# A helical minibinder against a Peptidase C51 domain-containing protein

The binder covered an elongated surface on its target, a bacterial Peptidase C51 domain-containing protein. At one end lay a loop rich in leucine and phenylalanine. A helix bearing glutamines, valines and a methionine ran through the middle, and a strand presented an arginine at the other end. The binder, 70 residues long, laid two helices along this surface.

Target sequence: MRYYSGGSLFSGLFGNQQIVSVAMGQLGNSGGQKFWSWYGFESRVEWCACFASWCAEQSGMVASGQVLKFSSCAVGASWFQGQGRWKGKGYTPSAGDFIFFDWNKDGQVDHVGIVVNVANGRVNTIEGNTSNMVARRSYQFGGIVIVGYGYI

Starting binder sequence: QFTEEQKKEIEATAKLMFSILRAFKRNIGDRIASKPDSEVSDEDRQEVQDFKQVFGQFVQSFLEALRALQ

All structures and changes in binding described here were predicted rather than measured. Each candidate added one mutation to the reference, the best design up to that point, and was compared with it.

## The second helix and the target's hydrophobic loop

Regarding the target, the F55W variant was predicted to be a far worse binder than the reference. Binder Phe55, on the second helix, had only grazed target Ser21, and with tryptophan the binder could not be placed reliably. The larger ring may not have fitted, though no dependable structure showed this. Phe55 stayed.

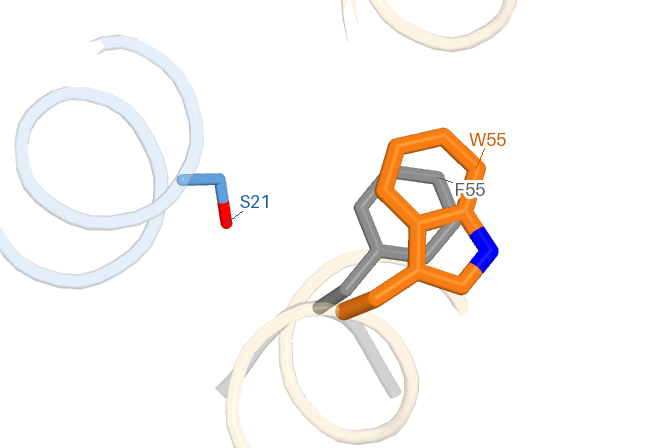
F55W beside target Ser21, with the old side chain in gray, the new one in orange and the target's residues in blue. Dashes in these pictures mark polar contacts in a single prediction; some don't hold up in repeat predictions, and the text doesn't count them.

E47I, when placed in the reference, caused a large favorable shift in predicted binding. On the second helix, binder Glu47 had brushed target Leu27 and Arg136, and isoleucine lightly touched these and target Met24. Such faint contacts hardly explained the size of the gain, although removing a charge from beside nonpolar side chains may have helped. The mutation was carried forward.

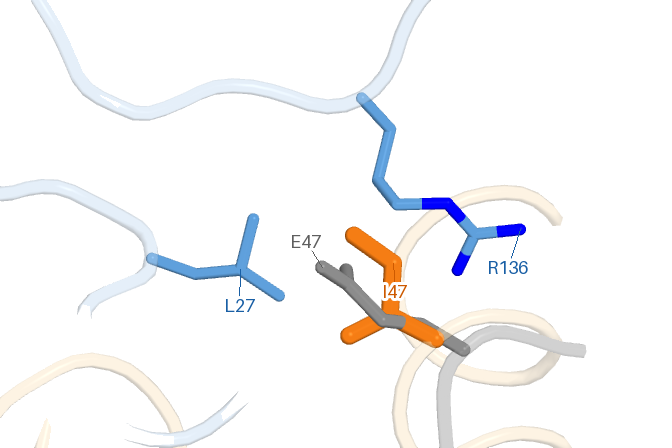
E47I with target Leu27 and Arg136.

For this binder, Q6Y was roughly neutral for predicted binding. Binder Gln6, early in the first helix, had rested against target Leu9, whereas tyrosine lay against target Phe10. Trading one hydrophobic partner in the loop for its neighbor apparently offered little, and Gln6 was retained.

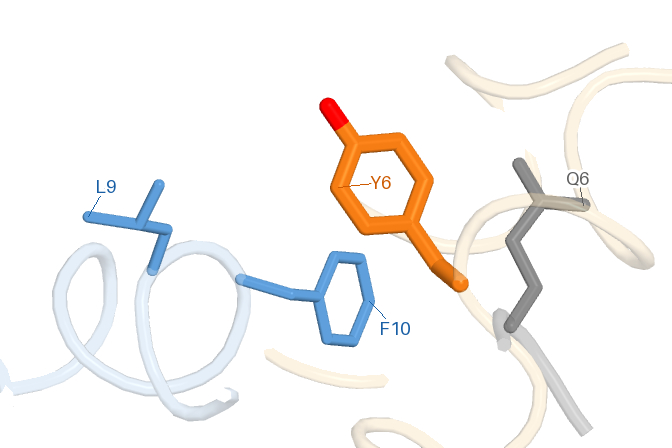
Q6Y with target Leu9 and Phe10.

Binding was computed for F55Y, which neither helped nor hurt appreciably. Binder Tyr55 skimmed target Ser21 just as phenylalanine had. Unlike tryptophan, tyrosine preserves the single six-membered ring, which suggested that this shape suited the position and that a hydroxyl could be accommodated. The reference kept Phe55.

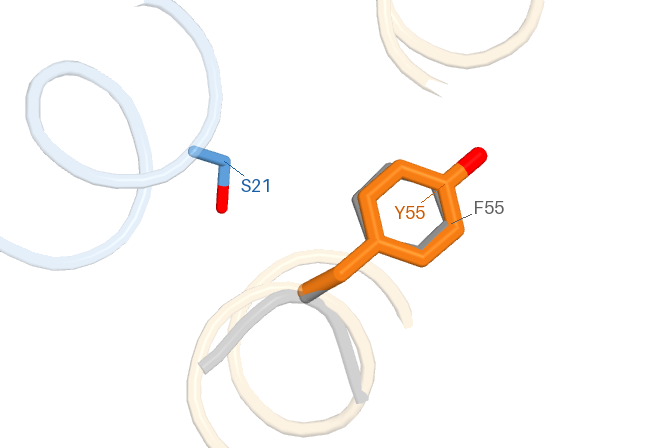
F55Y beside target Ser21.

L69V was expected to leave the binder about as potent as the reference. Near the end of the second helix, binder Leu69 had leaned on target Phe10, while valine met target Tyr4. Elsewhere, binder Glu9 gained a hydrogen bond to target Ser8, and binder Ile10 settled against target Leu9. These changes seemed to balance out, and the mutation was not kept.

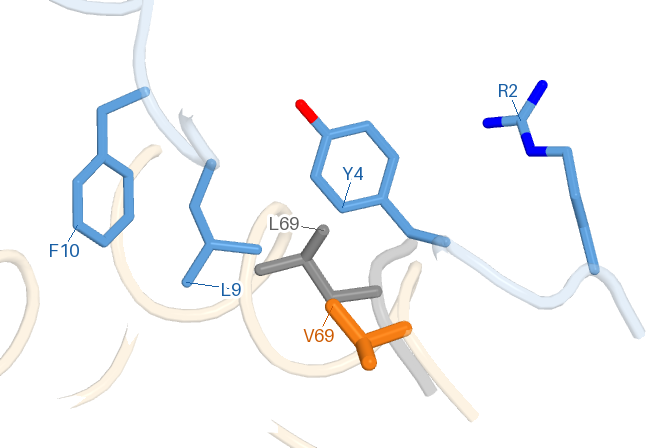
L69V with target Arg2, Tyr4, Leu9 and Phe10.

## Around target Ser21

Next to the reference, the F55L variant was predicted to bind far worse. Binder Phe55 had made only glancing contact with target Ser21, yet leucine left no trustworthy model of the complex. Taken with tryptophan and tyrosine, this suggested that hydrophobicity alone was insufficient. A flat ring of phenylalanine's size may have supported the binder's own helix packing. Phe55 remained.

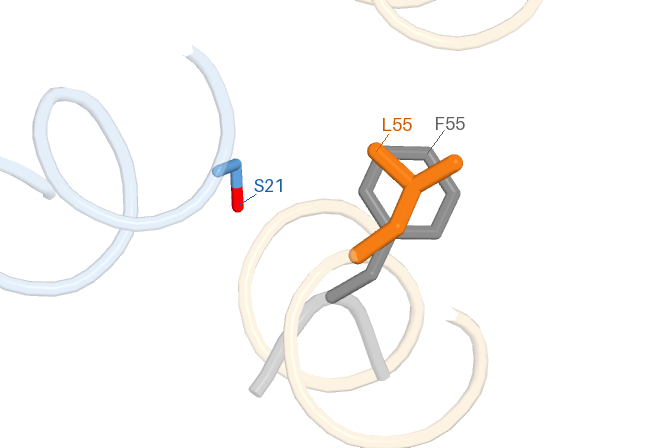
F55L beside target Ser21.

Against this target, the I20H variant was a far worse predicted binder than the reference. Binder Ile20, on the first helix, had nestled against Ser21 and Val22 of the target helix. With histidine, the binding arrangement was too uncertain to interpret. A polar ring was plausibly a poor substitute for a branched hydrocarbon facing valine, and Ile20 stayed.

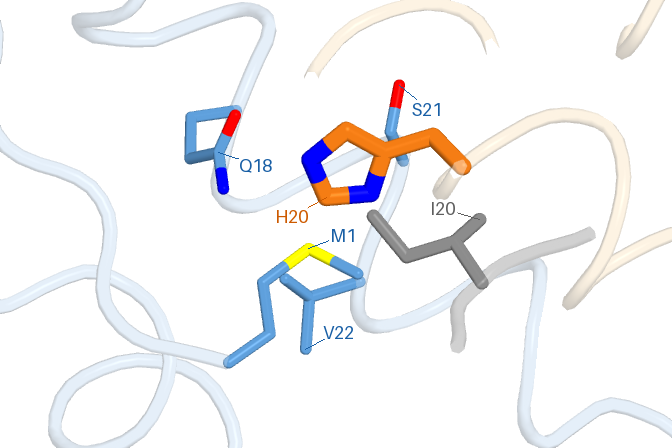
I20H with target Met1, Gln18, Ser21 and Val22.

## The end near target Leu27 and Arg136

E43D, when introduced into the reference, left predicted binding about where it was. Neither glutamate nor aspartate at this position, early in the binder's second helix, made lasting contact with the target. Shortening the side chain while preserving its charge probably changed little at the interface. Glu43 was retained.

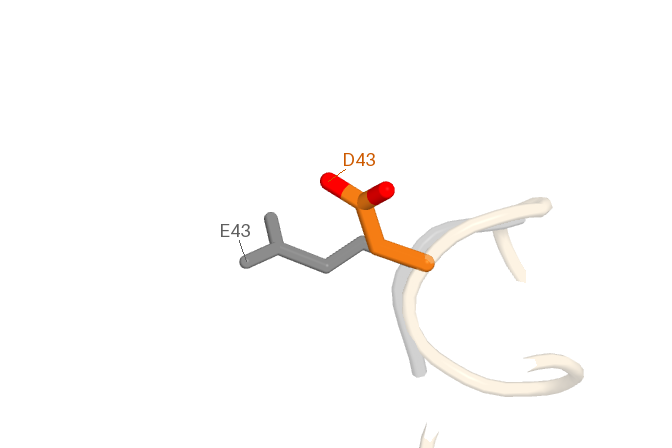
E43D, with no target residue near enough to be drawn.

For this binder, I28T helped predicted binding. Binder Ile28, late in the first helix, had pressed against target Leu27, which threonine only brushed. Meanwhile, binder Asp50 gained contact with target Met24 and a hydrogen bond to target Asn117, and binder Leu16 lost contact with target Val22. The smaller, more polar side chain may have let the binder settle differently. This candidate became the reference.

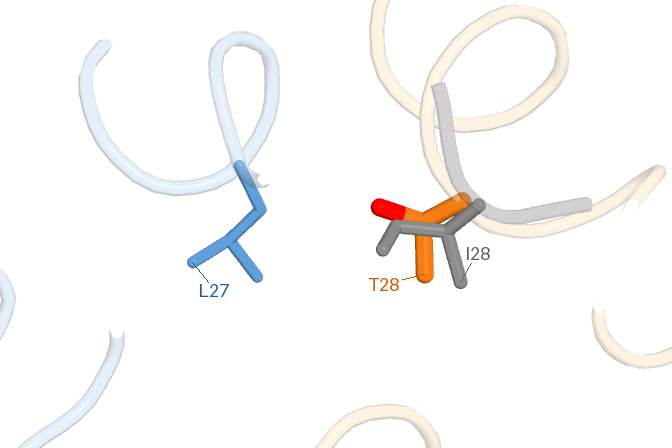
I28T beside target Leu27.

Binding was modelled for D50W, which hurt it. On the second helix, binder Asp50 had touched target Met24 and Val116, hydrogen-bonded to target Asn117 and formed a salt bridge with target Arg136. Tryptophan simply lay against target Met24 and Arg136. Hydrogen bonds appeared elsewhere, between the backbones of binder Phe24 and target Gly25, from binder Thr28 to the backbone of target Leu27, and between binder Gln46 and target Arg136. They apparently could not make up for the lost carboxylate, and Asp50 stayed.

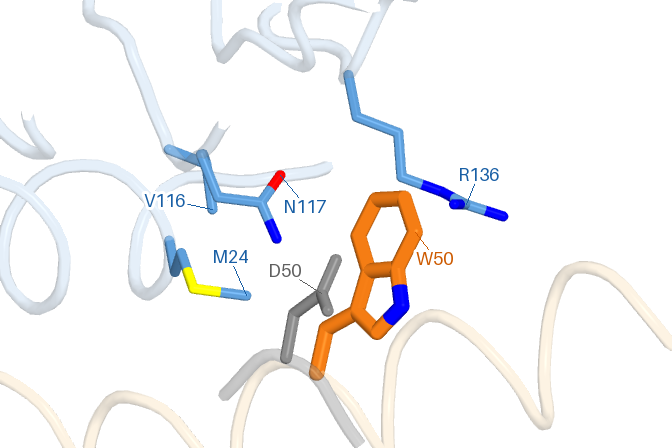
D50W with target Met24, Val116, Asn117 and Arg136.

## Along the binder's helices and connecting loop

A12S was expected to render the binder about equally potent at binding the target. Binder Ala12, on the first helix, had just reached target Tyr3, while serine had no persistent target partner. There seemed little to lose here, and nothing for the hydroxyl to engage. The reference was unchanged.

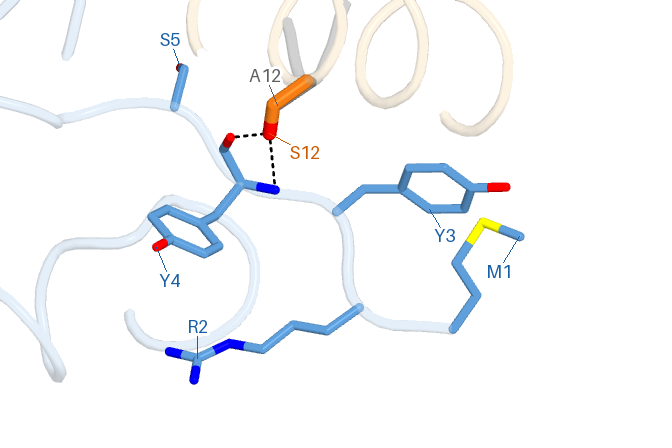
A12S with target Met1, Arg2, Tyr3, Tyr4 and Ser5.

Compared with the reference, the A23D variant was predicted to bind better. Binder Ala23, on the first helix, had sat against target Gly25. Aspartate preserved that contact and added a hydrogen bond to target Gln26. A carboxylate is a good acceptor for a glutamine amide, so this pairing was a likely source of the gain. The mutation joined the reference.

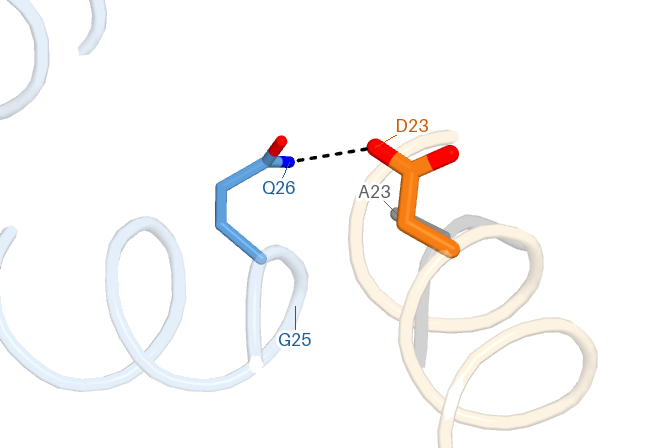
A23D with target Gly25 and Gln26.

Regarding the target, the V40M variant was computed to be a far worse binder than the reference. Neither valine nor methionine, in the binder's connecting loop, touched the target consistently. Binder Thr28 and Ile47 gained contact with target Leu27, while binder Asp50 lost contact with target Met24. These shifts did not readily explain so large a loss, though the longer side chain may have disturbed how the loop held the helices. Val40 stayed.

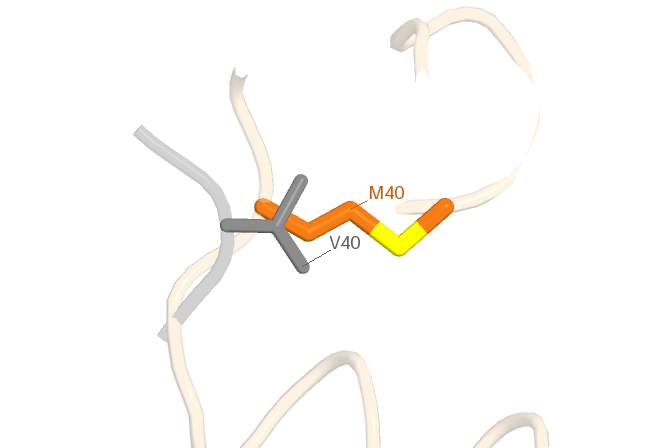
V40M, with no target residue close enough to be drawn.

L16K, when placed in the reference, left expected binding essentially unchanged. Midway along the first helix, binder Leu16 had rested on target Gln18 and Val22, whereas lysine only skimmed target Gln18 and Gln58. That packing therefore seemed dispensable, perhaps because the position was exposed enough for lysine's charge to remain in water. Leu16 was retained.

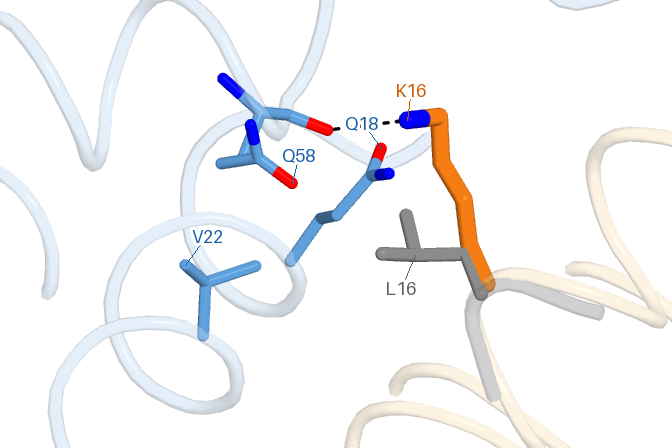
L16K with target Gln18, Val22 and Gln58.

For this binder, I47F hindered predicted binding. Binder Ile47 had by now come to rest against target Arg136, and phenylalanine reached target Met24 and Leu27 as well. A backbone hydrogen bond also linked binder Glu43 with target Arg136. However, binder Phe24 lost contact with target Met24, and binder Asp50 with target Met24 and Val116. The bulky ring seemed to gain its contacts at its neighbors' expense, and Ile47 remained.

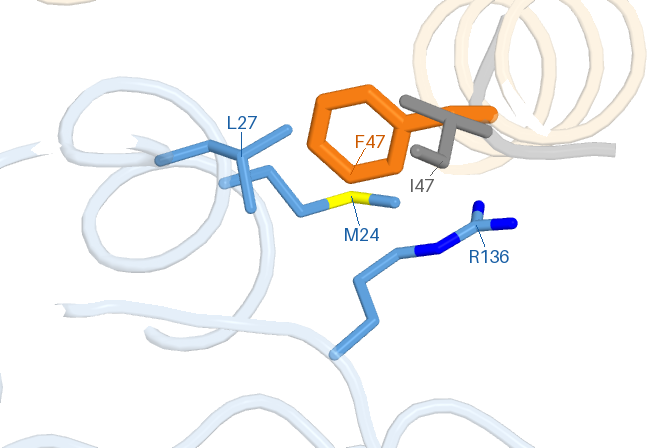
I47F with target Met24, Leu27 and Arg136.

Binding was computed for E9D, which made no clear difference. On the first helix, binder Glu9 had stretched along target Gly7, Ser8, Leu9 and Phe10, hydrogen-bonding to Ser8 and to the backbone of Ser8 and Leu9. The shorter aspartate kept only the contacts with target Leu9 and Phe10 and the bond to the Leu9 backbone. These apparently sufficed, but the mutation was not carried forward.

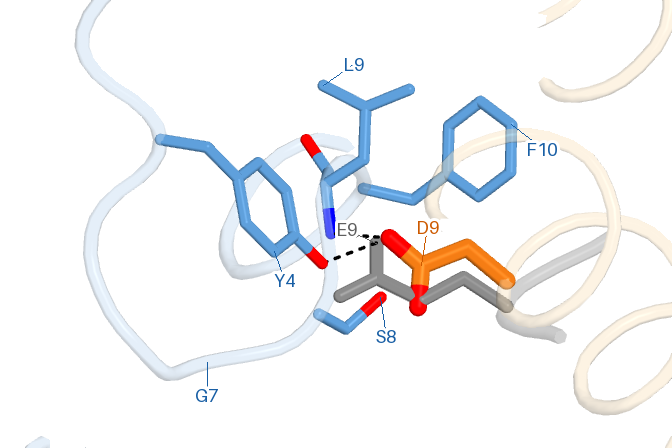
E9D with target Tyr4, Gly7, Ser8, Leu9 and Phe10.

## The interface as a whole

The best design of the series combined E47I, I28T and A23D, and was predicted to bind far better than the starting binder.

Final binder sequence: QFTEEQKKEIEATAKLMFSILRDFKRNTGDRIASKPDSEVSDEDRQIVQDFKQVFGQFVQSFLEALRALQ

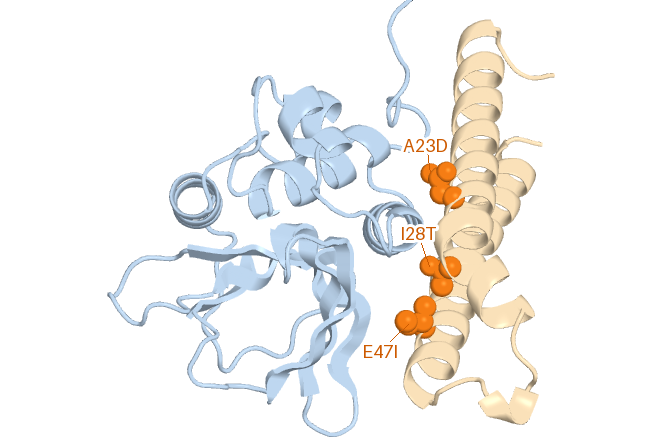
The whole final complex, with the target in pale blue, the binder in pale orange and the side chains changed by A23D, I28T and E47I as orange spheres.

In this confidently modelled interface, the target's loop residues Leu9, Phe10 and Phe14 were covered largely by nonpolar side chains, including binder Ile10, Phe58, Phe62, Ala65 and Leu69. Binder Ile20, Phe24, Phe51 and Val54 lined the target helix. Most of these positions were never varied, so their roles were inferred from structure alone. Polar links came from binder Glu9 to the target loop, binder Asp23 to target Gln26, binder Asn27 to the backbone of target Gly25, and binder Asp50 to target Asn117 and Arg136.

On the binder, the predictions favored aspartate at positions 23 and 50, branched hydrophobic isoleucine at 20 and 47, the smaller threonine at 28, valine at 40, and a phenylalanine or tyrosine ring at 55. They accepted either acidic residue at 9 and 43, as well as the substitutions tried at 6, 12, 16 and 69. They disfavored histidine at 20, methionine at 40, glutamate or phenylalanine at 47, tryptophan at 50, and tryptophan or leucine at 55. Overall, they favored a closely fitted hydrophobic face with well-placed carboxylates, and no added bulk near target Met24 and Arg136.